# Substitutions in a nanobody against carbon monoxide dehydrogenase subunit G

The target was carbon monoxide dehydrogenase subunit G from Sulfolobus acidocaldarius.

Target sequence: MSLNRICGRFSVLDLVKTLQFIGDQNNFVGCIPNIVSANENTFKAKVKALGLPLTVKGELYKYEISPETLILTVGLRVKTTGAVIDIITRSKVKEDGSQVIWDTQYNIAGPLKILLKPLLESVTEQTVVDTIECIKLRTTS

Starting nanobody, numbered sequentially along the chain: EVQLVESGGGLVQAGGSLRLSCVASGIILKNRLMAWYRQPPGNERDWVATILQEVQLYADSVKGRFTVSRDNAKNTLYLQMNSLEPEDTATYYCWDRALDIWGQGTLVTVSS

Backbone model:
């Protein structure tokens, strides 16, 4: 079994636009799919998991950009009935500025963890990928 | 062997200017993420400026006074320091993120 980790990379076509976009955490939140409301560092989203509607409440508890190294660390805690998902993504601009390399680890906890785990893993990983793709598209010129 | 060698430090009066150089050997600096740090006497190393391609970022304490730049033909990173203050007194280091290597530093002393 994997350690609940996914990673990837995408090409940077406009470094300045990419840095400006990620410099505002609201742009990141705006790329999370299916948001129905957002307030500073919290949000609600409605997602479908195997055709079932789920309302989730998320908190962006870490959004840190190191200007000296250009590493972005994002911490999300997402709550739904019977489970809590803690998601950490670290992103860095490659040394030559040509790519963003990202790495996400997540953990599922709660009383319904075992029952919901395969579903929540699939939804979590798809949501992370969709968020990254949105960022990529918004920073492409 | 990859080396970074800083130079250009010295004693300067408050309000003066200095230009620091970081010459690299064994590696081509073009487009690399590099930074300047400084260590005031008796204190920890503080970030000063970062350059990646043509993007420059600065610590709040030096914005508007310091400029980081790179001359690819000379394989050299620069830090232009203007309107120097006694608080800028420190040993200045250049740093390459990818290799996590530092130069030996160059001392800047700003007198009042």

Every structure and binding outcome described here was predicted by computation, not measured.

Trial 1. The T50K variant was predicted to bind far less avidly than its parent, the starting design. In CDR2 of the binder, Thr50 had rested against target Glu68 and hydrogen-bonded to its backbone. With lysine there, no reliable binding arrangement emerged. The long, charged side chain probably could not reproduce the close contact made by a short hydroxyl-bearing one.

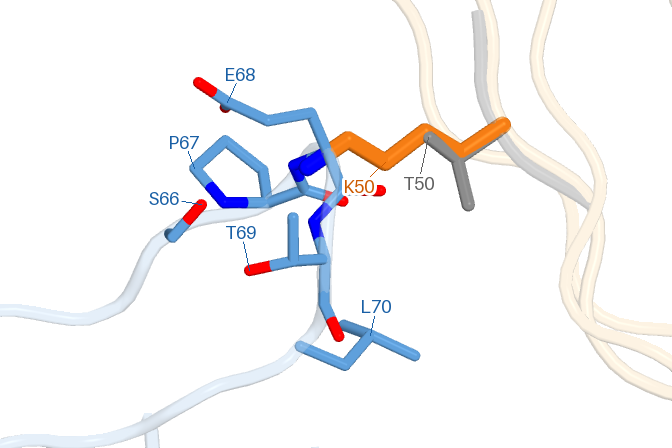
T50K laid onto the parent's pose near target Ser66 to Leu70, with the old side chain gray, the new one orange and target residues blue. Throughout, dashed lines are the polar contacts of just the one model drawn; the discussion ignores those that don't recur across predictions.

Trial 2. Per the model, binding after L33N/V55T fell sharply relative to the parent. Binder Leu33 in CDR1 had touched target Leu70 and shared a main-chain hydrogen bond with target Glu95, while Val55 in CDR2 had met the target's helical Leu15 and Leu19. The variant could not be placed with confidence. Both substitutions put polar groups opposite leucines, a plausible cost, but their effects were not separated.

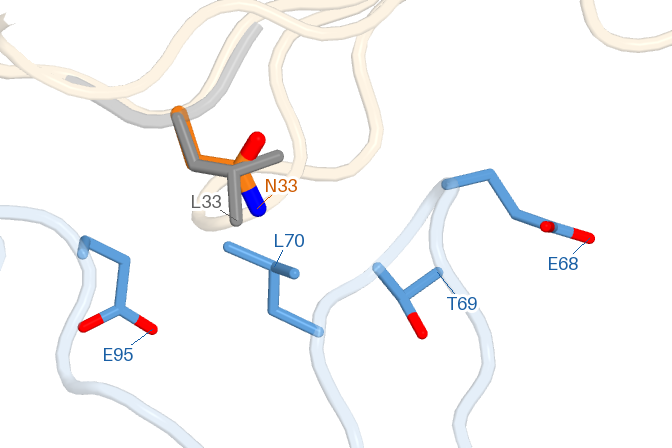
L33N superimposed on the parent's pose, with target Glu68, Thr69, Leu70 and Glu95.

Trial 3. Bearing L52Y/L57S, the binder was expected to bind much less strongly than the parent. In CDR2, Leu52 had nestled among target Leu15, Leu70, Val93, Asp96 and Gly97, and Leu57 had covered target Pro67 and Leu70. No dependable complex was obtained. Tyrosine may have been too bulky for the first site, serine too small and polar for the second, or both.

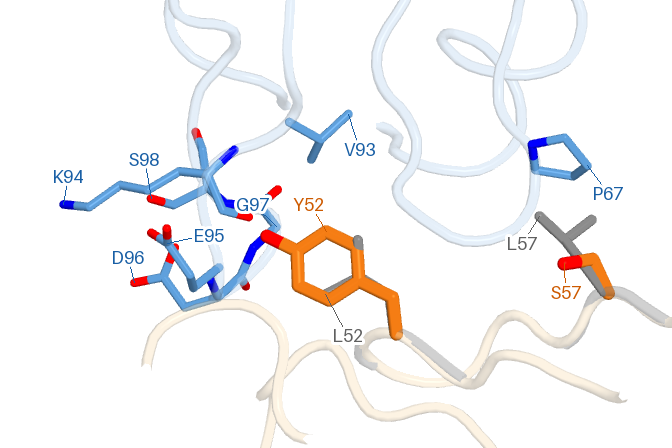
L52Y/L57S overlaid on the parent's pose, beside target Pro67 and Val93 to Ser98.

Trial 4. The R97N variant was predicted to bind far less avidly than the parent. Binder Arg97 in CDR3 had lain against target Thr69 and hydrogen-bonded to the backbones of Thr69 and Val93, linking a loop and a strand of the target. The variant's position was left uncertain. Asparagine, short and neutral, presumably gave up that link without supplying another anchor.

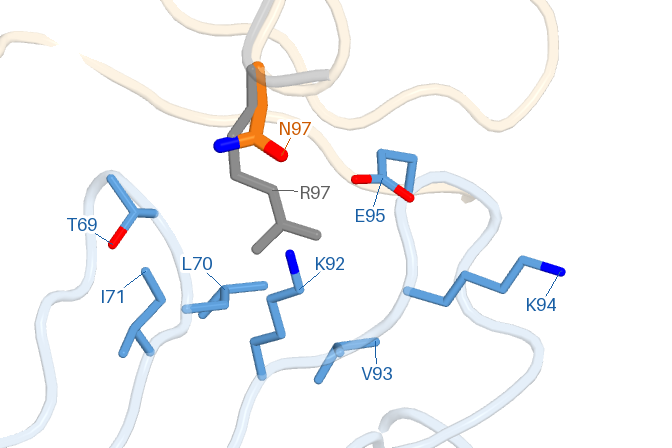
R97N laid onto the parent's pose, with target Thr69 to Ile71 and Lys92 to Glu95.

Trial 5. Modelled binding after Q53K/R97H dropped steeply from that of the parent. Binder Gln53 in CDR2 had contacted target Leu15 and hydrogen-bonded to the backbone of target Asp96, while Arg97 had held the target backbone at Thr69 and Val93. The pair thus altered two polar attachments at once. No trustworthy pose resulted, and the loss could not be assigned to either substitution.

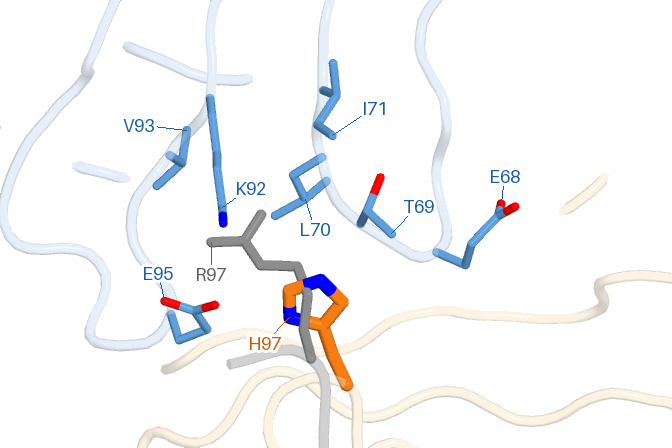
R97H with target Glu68 to Ile71, Lys92, Val93 and Glu95.

Trial 6. With the W95H substitution, the binder was computed to bind much less strongly than the parent. Trp95 in CDR3 had leaned on target Thr69, whereas the histidine variant had no well-defined placement. A smaller, more polar ring likely covered this target loop less effectively than the broad indole.

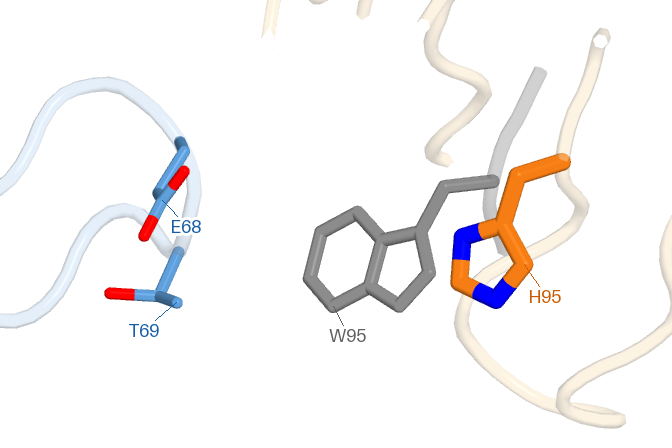
W95H beside target Glu68 and Thr69.

Trial 7. The L52I/L57F variant was predicted to bind more avidly than the parent and was carried forward. Binder Ile52 kept the same target neighbours as leucine. Phe57 retained target Leu70 but exchanged Pro67 for Leu19, which binder Val55 ceased to touch. Nearby, binder Gln53 gained a hydrogen bond to the backbone of target Gly97. Reshaping these side chains while keeping them hydrophobic may have seated CDR2 better, although neither substitution was tested alone.

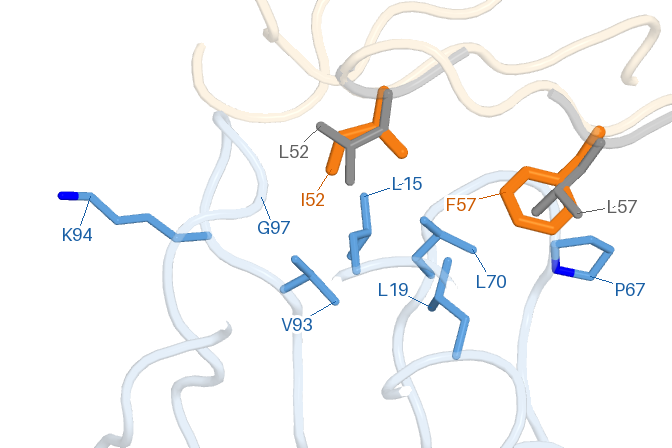
L52I/L57F among target Leu15, Leu19, Pro67, Leu70, Val93, Lys94 and Gly97.

Trial 8. Per the model, R97L moved binding far below that of the new parent. Binder Arg97 had hydrogen-bonded to the main chain of target Thr69 and Val93, which a leucine side chain cannot do, and the variant yielded no convincing complex. Hydrophobic bulk alone appeared insufficient at this CDR3 position.

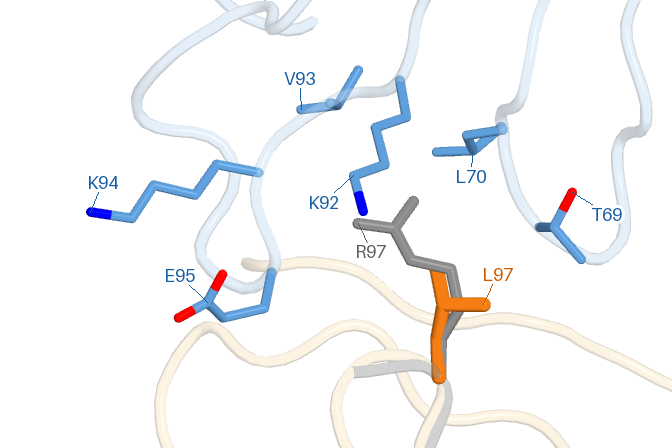
R97L superimposed on the parent's pose, with target Thr69, Leu70 and Lys92 to Glu95.

Trial 9. Bearing N31K/Q53R, the binder was expected to bind less strongly than the parent. Lys31 in CDR1 touched target Asp96, as asparagine had. Binder Arg53 kept the contact with target Leu15 and the hydrogen bond to the Asp96 backbone, but rested against Gly97 without bonding to it. Binder Leu33 and Ile52 also lost contact with target Thr69 and Val93, respectively. Added positive charge near the aspartate produced no salt bridge to offset these losses.

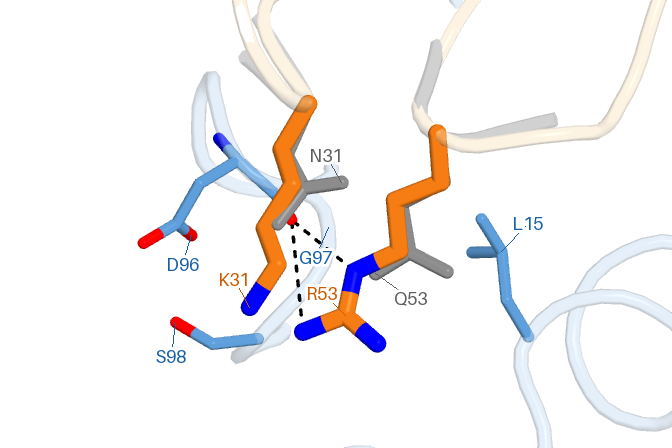
N31K/Q53R with target Leu15, Asp96, Gly97 and Ser98.

Trial 10. The Q53R variant was predicted to bind less avidly than the parent. Binder Arg53 lay against target Leu15, Asp96 and Gly97, this time keeping the backbone hydrogen bond to Gly97 and losing the one to Asp96. Binder Arg97 also came close to the like-charged target Lys92. Q53R was therefore unfavorable on its own, perhaps because glutamine's amide could engage both backbone sites where arginine managed only one or the other.

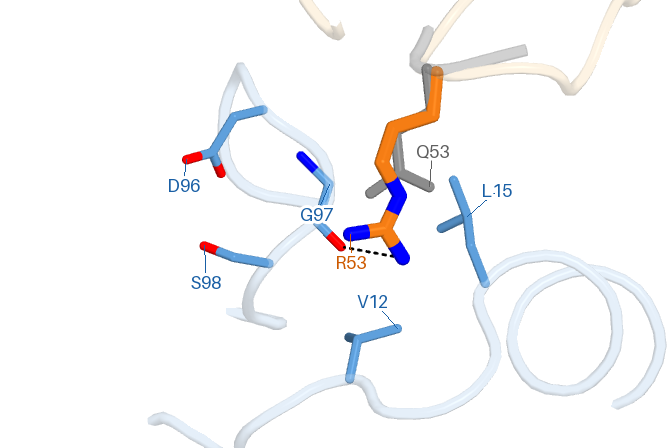
Q53R with target Val12, Leu15 and Asp96 to Ser98.

Trial 11. Computed binding after R32Y/F57R declined greatly relative to the parent. Binder Arg32 in CDR1 had only grazed target Glu95, whereas Phe57 had sat against target Leu19 and Leu70. The variant could not be positioned reliably. Placing a charge against those leucines seemed the likelier cause, though a contribution from the tyrosine was not excluded.

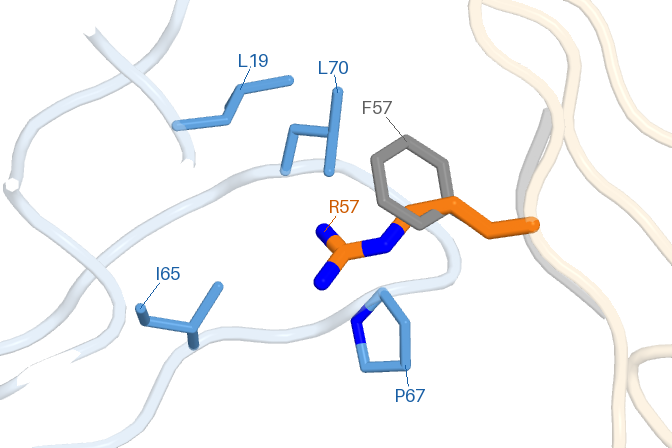
F57R overlaid on the parent's pose, near target Leu19, Ile65, Pro67 and Leu70.

Trial 12. With the Q53G substitution, the binder was expected to bind far less strongly than the parent. Glycine removed the side chain that had met target Leu15 and bonded to the backbones of Asp96 and Gly97, and no clear binding mode remained. It may also have loosened CDR2. The loss exceeded that with arginine, which had preserved part of these contacts.

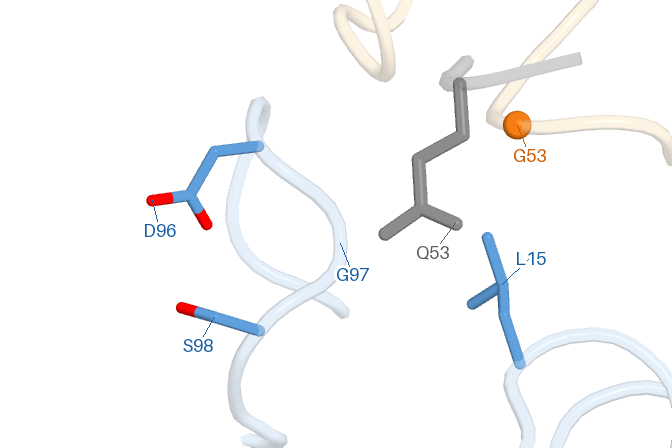
Q53G beside target Leu15, Asp96, Gly97 and Ser98.

Trial 13. The R32K/F57K variant was predicted to bind less avidly than the parent. Binder Lys32 stayed peripheral, brushing target Glu95 and Asp96. Lys57 touched target Pro67 in place of Leu19 and Leu70, while binder Val55 regained Leu19. Reduced hydrophobic cover of Leu70 was a plausible explanation, although the pair did not isolate it.

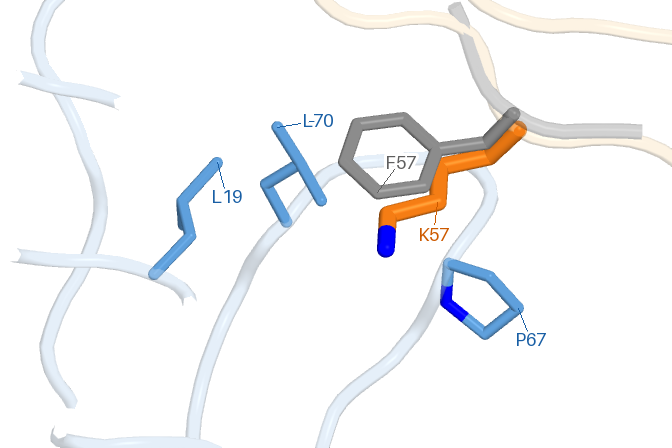
F57K with target Leu19, Pro67 and Leu70.

Trial 14. Per the model, binding after N31K/F57I rose above that of the parent, and both substitutions were retained. Binder Lys31 contacted target Asp96, as Asn31 had. Ile57 kept target Leu70 but not Leu19, and binder Leu33 lost its contact with target Thr69. These contacts did not explain the gain. Lysine may have been attracted to the acidic loop, or isoleucine may have fitted Leu70 better.

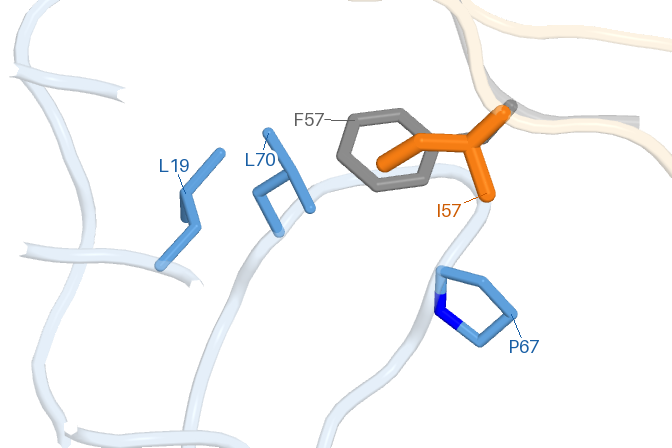
F57I with target Leu19, Pro67 and Leu70.

Trial 15. Bearing R97D, the binder was predicted to bind more strongly than the parent, which it replaced. Binder Arg97 had bonded to the backbones of target Thr69 and Val93 but sat near the positive target Lys92. Asp97 gave up those bonds and formed a salt bridge with that lysine. Binder Leu33 regained target Thr69 but lost its main-chain bond to Glu95, and binder Val55 and Ala98 parted from target Leu15 and Glu95, respectively. Turning repulsion into attraction apparently outweighed these losses, a compensation that neutral asparagine and leucine could not have offered in earlier parents.

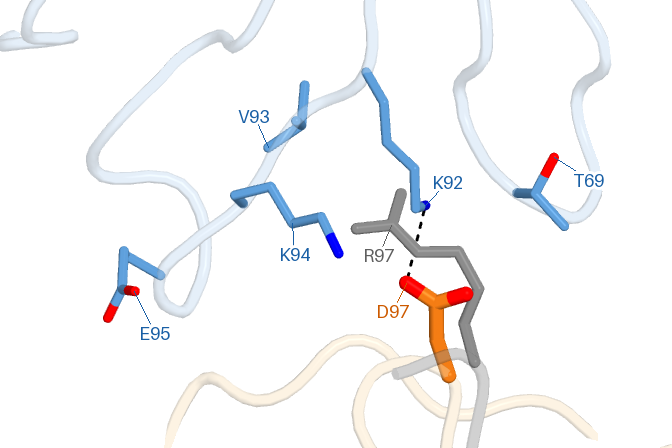
R97D with target Thr69 and Lys92 to Glu95.

Trial 16. The I57D/D97G variant was expected to bind far less avidly than the parent and was not retained. Binder Ile57 had contacted target Leu70, and Asp97 had paired with target Lys92. No credible complex was found for the variant. Setting a carboxylate against a leucine and removing the salt bridge could each have contributed.

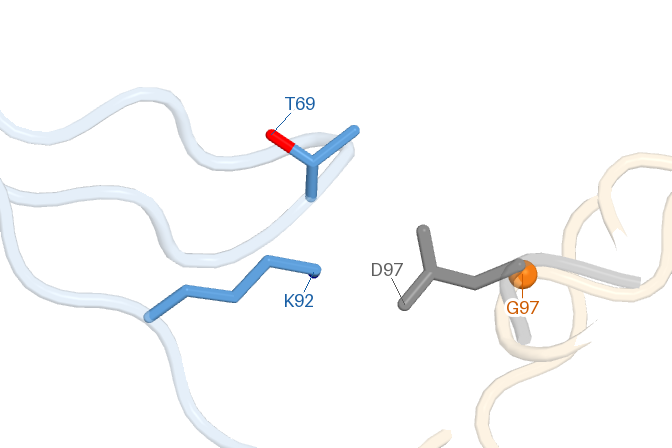
D97G laid onto the parent's pose, with target Thr69 and Lys92.

The best design overall came from trial 15 and differed from the start by N31K/L52I/L57I/R97D. It was predicted to bind far better than the starting nanobody, with moderate confidence in the modelled interface.

Final sequence: EVQLVESGGGLVQAGGSLRLSCVASGIILKKRLMAWYRQPPGNERDWVATIIQEVQIYADSVKGRFTVSRDNAKNTLYLQMNSLEPEDTATYYCWDDALDIWGQGTLVTVSS

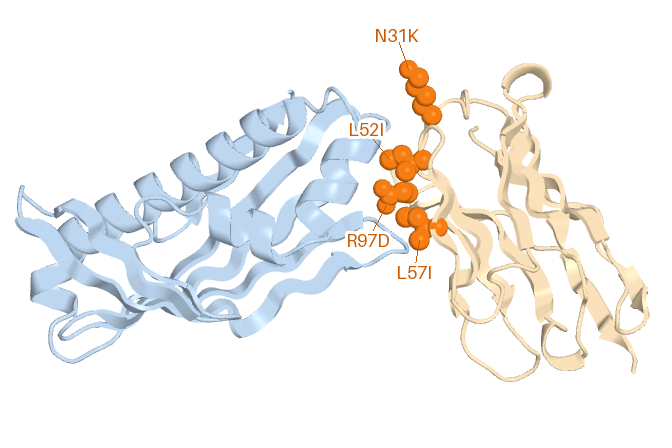
The whole final complex, with the target pale blue, the binder pale orange and side chains that differ from the start as orange spheres.

Taken together, the predictions favored a hydrophobic binder surface against target Leu15, Leu19 and Leu70, supplied by Leu33, Ile52, Val55 and Ile57. Binder position 52 accepted leucine or isoleucine, and position 57 accepted these or phenylalanine. Variants with polar residues at 33 and 55, tyrosine at 52, or serine or a charged residue at 57 all fared worse, although each of these substitutions was tested as part of a pair.

Around that surface, the predictions favored polar side chains matched closely to the target: binder Thr50 for the backbone of Glu68, binder Gln53 for the backbones of Asp96 and Gly97, and an aspartate at binder position 97 opposite Lys92. The binder's Trp95 and its untested framework Trp47 covered the target loop from Pro67 to Thr69, while Lys31 was compatible with target Asp96 but had no isolated benefit. The single substitutions argued for avoiding lysine at 50, arginine or glycine at 53, histidine at 95, and neutral residues such as asparagine or leucine at 97.